Editing a minibinder against peptide deformylase

The target is peptide deformylase from Ignavibacteriota: MAIIPITVYGDSILRKKTEKVKSVNDELIQNIQDMFQTMRYANGIGLAANQVGIDKSLFVIDLQEVEGYETFKPIVMINPEIVLESDEIVTIEEGCLSLPNLRADVDRAAAIKVRYLNTDEQEEELEADELFARVILHEYDHLIGKMIPDRVNEKIKKKLQKELKDISDRKVEVDYPITEKQSSK

The starting binder has 70 residues: QEPPRFYFFGGSPREFYEMQVQLIIRRFAERVRAHGGDPEVTREAFREMEERLDRAERIYQAKLRRKAEQ

In silico complex, binder last:
Amino acid sequence: MAIIPITVYGDSILRKKTEKVKSVNDELIQNIQDMFQTMRYANGIGLAANQVGIDKSLFVIDLQEVEGYETFKPIVMINPEIVLESDEIVTIEEGCLSLPNLRADVDRAAAIKVRYLNTDEQEEELEADELFARVILHEYDHLIGKMIPDRVNEKIKKKLQKELKDISDRKVEVDYPITEKQSSK
Amino acid sequence: QEPPRFYFFGGSPREFYEMQVQLIIRRFAERVRAHGGDPEVTREAFREMEERLDRAERIYQAKLRRKAEQ
Repeated sequence: MAIIPITVYGDSILRKKTEKVKSVNDELIQNIQDMFQTMRYANGIGLAANQVGIDKSLFVIDLQEVEGYETFKPIVMINPEIVLESDEIVTIEEGCLSLPNLRADVDRAAAIKVRYLNTDEQEEELEADELFARVILHEYDHLIGKMIPDRVNEKIKKKLQKELKDISDRKVEVDYPITEKQSSK
Repeated sequence: QEPPRFYFFGGSPREFYEMQVQLIIRRFAERVRAHGGDPEVTREAFREMEERLDRAERIYQAKLRRKAEQ
């Protein structure tokens, strides 16, 4: 199991729609294990595969250390689809491992229904609300090439531009490995 | 009274700890409100809050030790 450098704003893989997983093989299982280890090392509660440079449609979530989620079982969602979003919208301040030190208020659905494959390639469907729904929606965005700046209005997005540039230039203090700035070639 | 906020964070033990504290205080306030401020429920909720804050502190210290061992 390995700690993989986390990709950050400016890395092209974060702007692509990820490829669907065709089968759950040993390589994917190893990728999943490395993702959990990387997320836990970085003190994250969710991590998408493209945040560790893996162009596959999956993310992992572990809420076990979060207050109120002590019995939460860590989960992998492969090829997730958001089937339904509630009409109710809530505002929560979000941060992201790929946006070190950046925070913004983001509006998203309060509750969702999600369909996905587990590691046995079985289709599952569940309803989520509160923090769990919020983390799923956040990680799903990564799989379709979206991040916090894409979910805020233009006024807020403009205010974030300096922080986004500093992140892209690796002018940030961070307690976990991040990728080196990509060549402009 | 504004509800507590929480956020997905990049990675410091202090930021994780702060999120935990906000969730613990929110749970306390919600329990008290749900029971109309009943004095016995409030006392029990406060005791639980103290226990949960102590756990949050232990998790925080464990994360600091882990980083120091790198």

All structures and outcomes here are computed predictions, untested by experiment.

What happens when the binder takes F9L and I24K? Its loop residue Phe9 grazes target Asn43, Gly44, Gly95 and Leu97, while Ile24, in the first helix, rests against target Glu67. The mutant ranks far lower than the start and cannot be placed reliably on the target, so neither edit can be singled out.

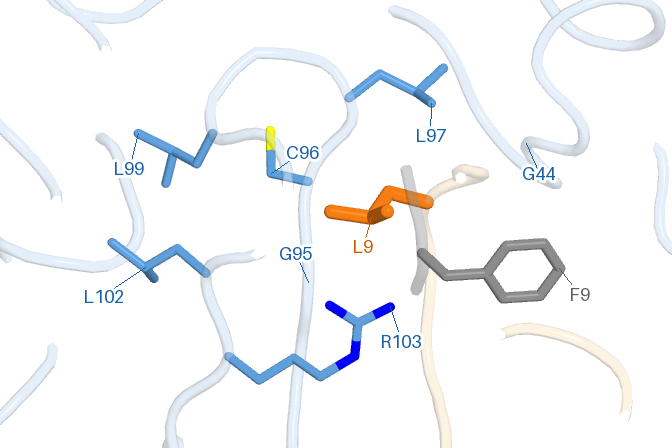
F9L, with the old side chain gray, the new one orange, and target residues including Gly44, Gly95 and Leu97 blue. Each close-up shows one of several predicted models, with close polar atoms joined by dashes; the discussion ignores those that don't recur across predictions.

How do R5Y and Q20Y fare? Binder Arg5, in the loop, brushes target Glu93, and Gln20, in the first helix, touches target Val66 and hydrogen-bonds to the backbone of Glu65 and Glu67. This pair ranks far worse, with no dependable binding arrangement. A bulky ring may fit poorly where an amide meets the backbone.

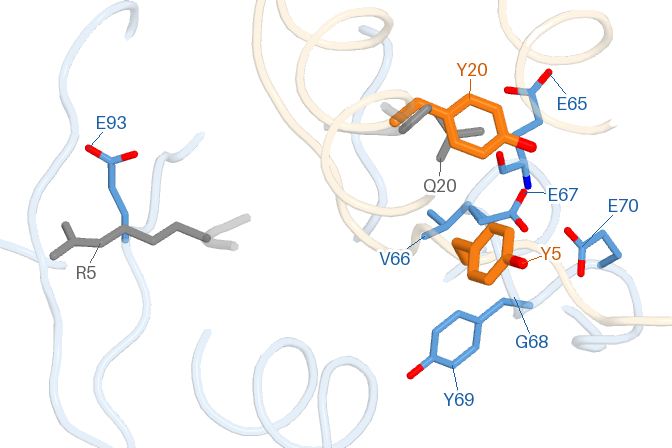
Q20Y and R5Y, overlaid on the earlier pose, with target Glu65, Glu67 and Glu93.

What if Q20Y comes with Q70K instead? The binder's terminal Gln70 lies against target Tyr41 and hydrogen-bonds to it. Again the ranking is far lower and the placement uncertain. The shared Q20Y is the natural suspect, though it is never tested alone.

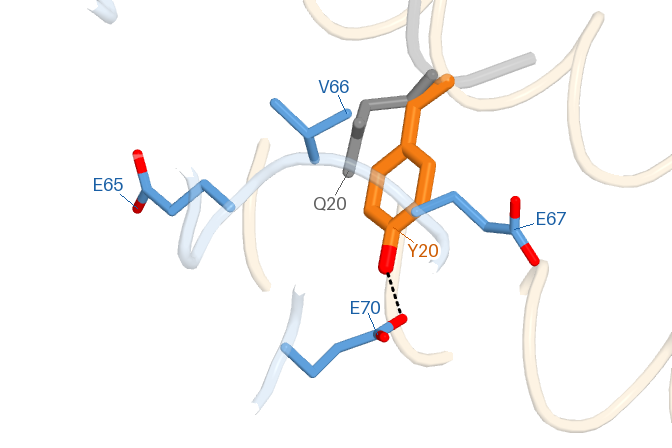
Q20Y beside target Glu65, Val66 and Glu67.

What do R5L and I25K do? Binder Arg5 has only its light touch on target Glu93, and Ile25, in the first helix, has no lasting target contact. The mutant ranks higher and becomes the running best. Neither new residue holds a contact, and binder Phe8 loses its packing against target Arg134, so the contacts leave the gain unexplained.

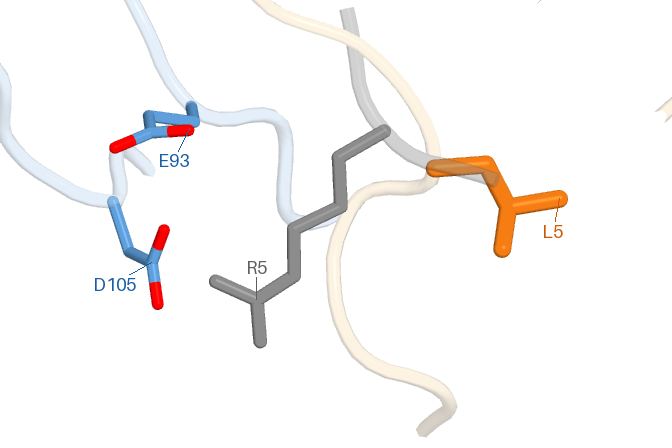
R5L with target Glu93 and Asp105.

Where do F8N and Q20N lead from there? The binder's loop residue Phe8 now only skims target Ile45, Glu93, Gly95 and Arg103, while Gln20 still bonds to the target backbone and touches Val66 and Glu67. The pair ranks better and is carried forward. Asn8 lightly touches target Asn43 and Ile45, and Asn20 keeps the backbone bonds without the packing. Binder Phe16 gains contact with target Asn43 and Ile45, and binder Arg55 forms a salt bridge to Glu67. Smaller side chains may let the helices settle closer, but the credit cannot be divided.

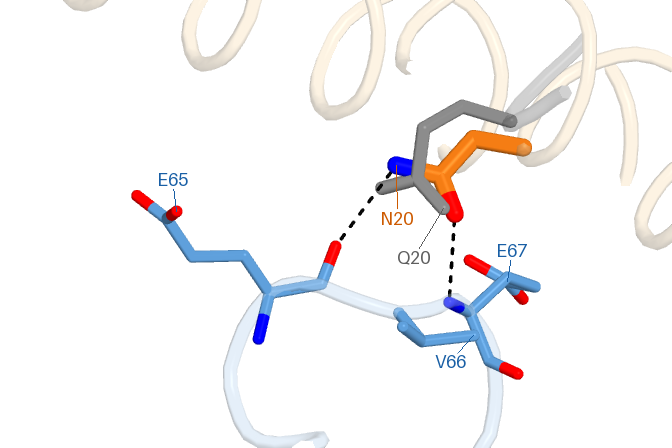
Q20N beside target Glu65, Val66 and Glu67.

What about F9L with N20F? Binder Phe9 now sits in a pocket formed by target Ile45, Glu94, Gly95, Arg134, Val135 and His138, and Asn20 bonds to the backbone of target Glu65 and Glu67. The mutant ranks far worse than the running best and finds no convincing placement. Leucine probably fills less of the pocket, and phenylalanine's side chain cannot replace the amide's hydrogen bonds.

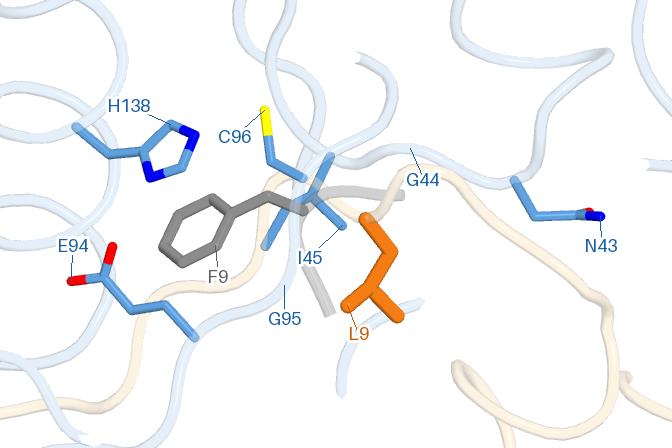
F9L, overlaid on the earlier pose, with target Ile45, Gly95 and His138.

How does the design respond to F9M and K67Y? Binder Phe9 occupies that pocket, and Lys67, in the second helix, hydrogen-bonds to the backbone of target Tyr41 and Asp175. The result ranks lower. Met9 stays in the pocket and adds a main-chain bond to Ile45, but loses Gly95 and Arg134, while Tyr67 merely leans on Asp175. Either the missing ring or the lost lysine bonds could be responsible.

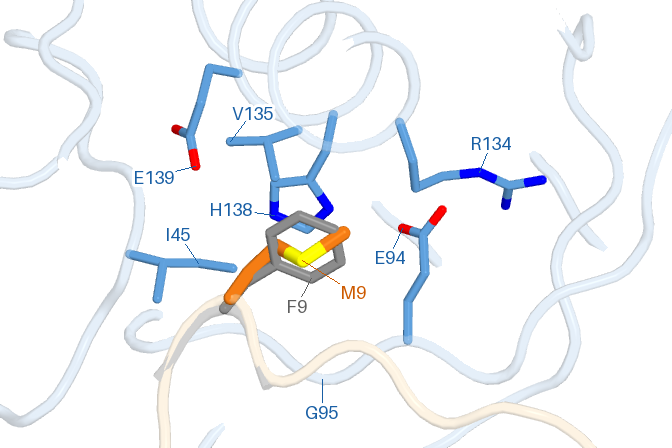
F9M among target Ile45, Glu94, Val135 and His138.

What follows from P13H and R52K? Binder Pro13, in the first helix, rests on target Asn43, and Arg52, in the second, forms salt bridges with target Glu67 and Glu70. This mutant ranks far lower. His13 hydrogen-bonds to Asn43, and Lys52 keeps Glu67 but loses Glu70. Binder Arg55 also loses its bridge to Glu67, and Tyr7 its contact with target Arg134. Lysine may not span the carboxylates as arginine's broad tip does, although replacing a rigid proline could matter too.

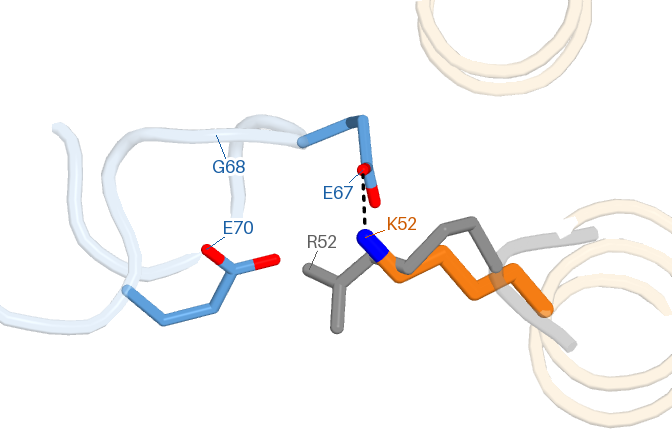
R52K near target Glu67, Gly68 and Glu70.

How do N20W and K67A compare? Both old binder residues hydrogen-bond to the target backbone, Asn20 at Glu65 and Glu67, and Lys67 at Tyr41 and Asp175. The ranking is far worse, and no trustworthy complex emerges. Every mutant with an aromatic at position 20 has behaved this way, suggesting that the site suits a compact polar group.

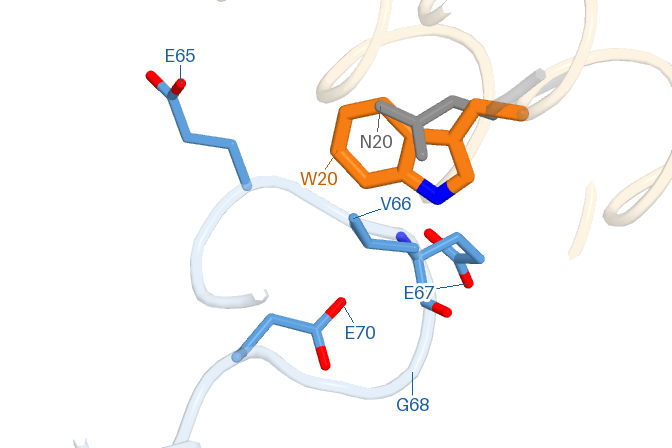
N20W, overlaid on the earlier pose, with target Glu65, Val66 and Glu67.

What comes of Y7L and F46Y? The binder's loop residue Tyr7 lies against target Ile92, Leu131 and Arg134, and its main chain pairs with Glu93 and Gly95. Binder Phe46, in the second helix, makes no consistent target contact. The mutant ranks higher and takes over as the running best. Leu7 preserves the tyrosine's contacts, Tyr46 stays off the interface, and binder Leu23 now reaches Leu131. Leucine may fit this largely nonpolar patch more neatly, though an indirect effect of F46Y is possible.

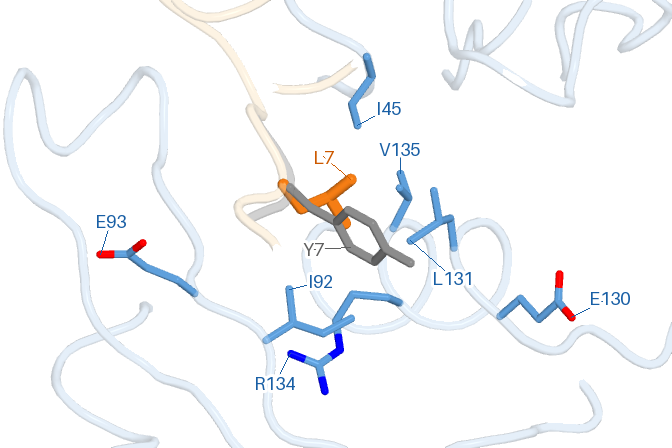
Y7L with target Ile92, Leu131 and Arg134.

What if the loop takes L7S and N8F? Binder Leu7 covers that patch, and Asn8 just brushes target Asn43 and Ile45. The pair ranks worse. Both new residues make only glancing contact, position 7 loses its main-chain pairing, and binder Leu5 and Phe6 let go of target Glu93. Serine is probably too small and polar to hold this stretch in place, and Phe8 may contribute.

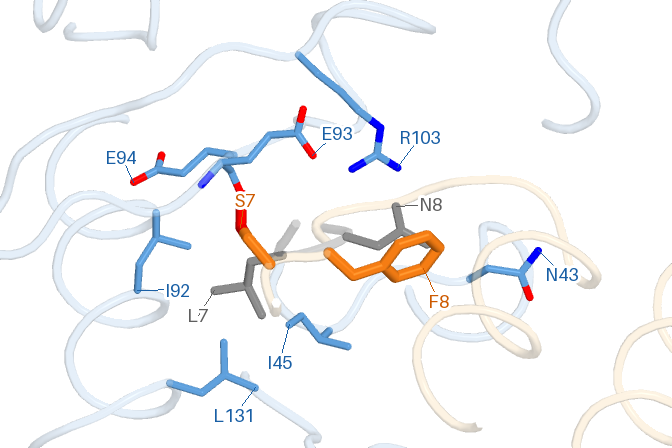
L7S and N8F with target Ile45, Ile92, Glu93 and Leu131.

What is the effect of F6L and L23A? Binder Phe6, in the loop, lies against target Glu93 and Arg103, while Leu23, in the first helix, touches target Glu67 and Leu131. Together they rank lower. Leu6 retains only Glu93, and Ala23 only Glu67. Binder Glu15 gains a salt bridge to Arg103, but the main-chain bonds from binder Leu5 to Glu93 and from Gly11 to target Ala42 disappear. Trimming both side chains plausibly loosens the fit.

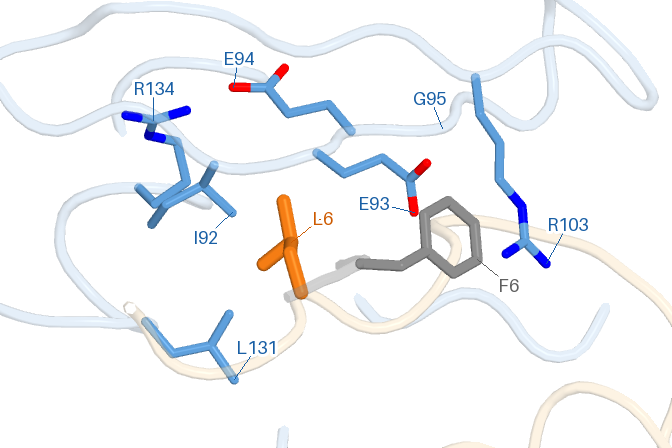
F6L near target Glu93 and Arg103.

Where do L7R and G10H land? Binder Leu7 sits on the nonpolar patch, and Gly10, further along the loop, grazes target Ala42, Asn43, Gly44 and Leu97. The mutant ranks far worse. Arg7 leaves the patch for a salt bridge with target Glu93, close to the similarly charged Arg103. His10 touches target Leu97 and Tyr176 and makes a backbone hydrogen bond to Arg103, while binder Phe6 shifts to Leu131. The loop appears to slip, and its new contacts probably cannot offset the lost packing and charge repulsion.

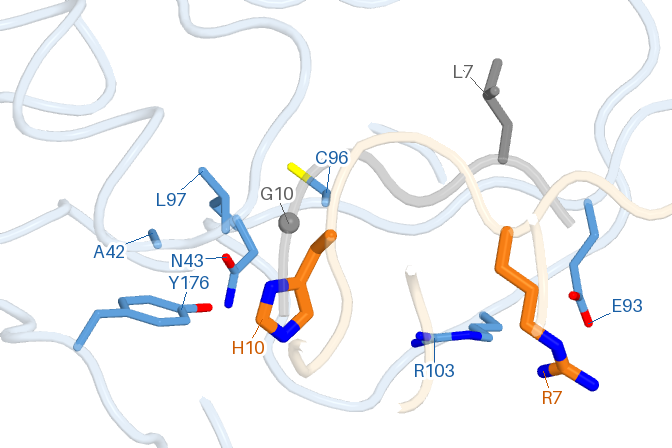
L7R and G10H with target Glu93, Leu97, Arg103 and Tyr176.

And G10L with R66K? Binder Gly10 has only those faint contacts, while Arg66, in the second helix, forms a salt bridge with target Glu65. This one ranks lower. Leu10 meets target Gly95 and Cys96, but Lys66 holds no contact, and binder Gly11 and Lys67 lose their bonds to target Ala42 and Asp175, respectively. The loop may need glycine's small size and flexibility, though the lost salt bridge could also explain the result.

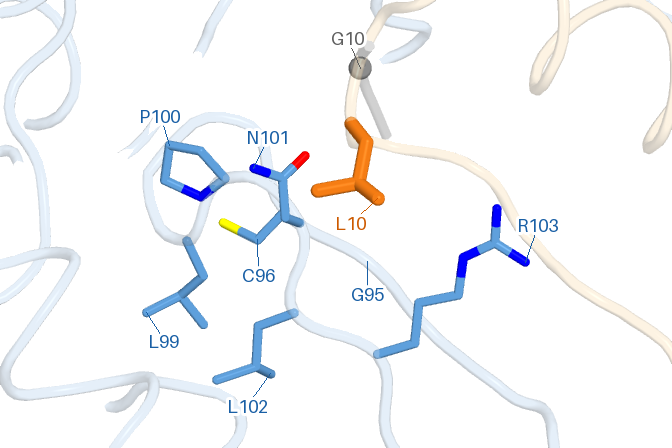
G10L beside target Gly95 and Cys96.

How does L7F fare alongside N8F? Binder Leu7 contacts target Ile92, Leu131 and Arg134, and Asn8 skims target Asn43 and Ile45. The mutant ranks worse. Phe7 keeps Ile92 and Leu131 but loses Arg134 and the main-chain bond to Gly95. Phe8 settles against target Arg103, and binder Leu23 parts from Leu131. Since tyrosine at position 7 keeps the contacts that Phe7 loses, ring size alone is an unlikely explanation, and N8F may share the blame.

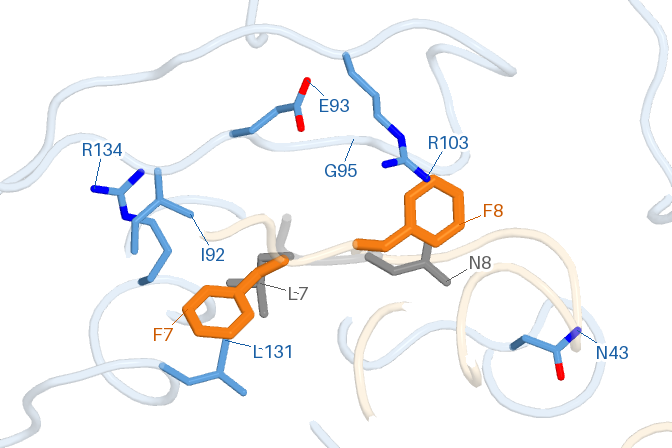
L7F and N8F with target Ile92, Gly95, Arg103 and Leu131.

The best design overall carries R5L, Y7L, F8N, Q20N, I25K and F46Y. It ranks far higher than the start, and its interface is predicted with confidence.

Its sequence is: QEPPLFLNFGGSPREFYEMNVQLIKRRFAERVRAHGGDPEVTREAYREMEERLDRAERIYQAKLRRKAEQ

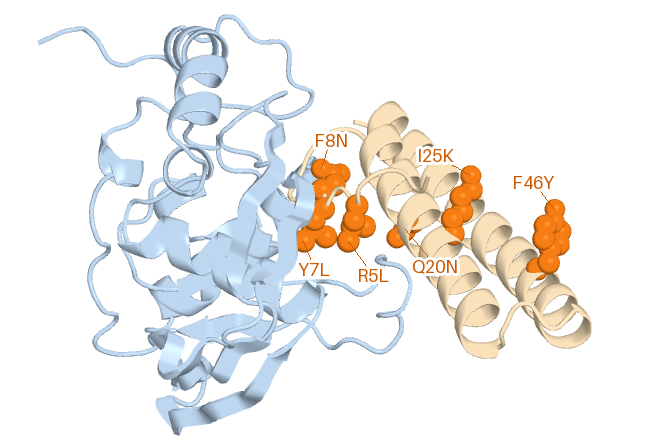
The final complex, with the target pale blue, the binder pale orange and the changed side chains as orange spheres.

For this target, the predictions favor a binder loop whose main chain pairs with target Glu93, Gly95 and Ala42. Along it, they favor an aromatic at position 6 against target Glu93 and Arg103, leucine at 7 against Ile92 and Leu131, asparagine over phenylalanine at 8, phenylalanine at 9 among Ile45, Val135 and His138, and glycine at 10. On the helices, they favor a small amide at 20 for the backbone of target Glu65 and Glu67, leucine at 23, arginines at 52, 55 and 66 facing the acidic stretch from Glu65 to Glu70, and lysine at 67 for the backbone of Asp175.

They disfavor aromatics at binder position 20, serine or arginine at 7, nonaromatic replacements at 9, bulk at 10, and lysine in place of Arg52 or Arg66. Because every mutant pairs two edits, each preference for a single position remains an inference.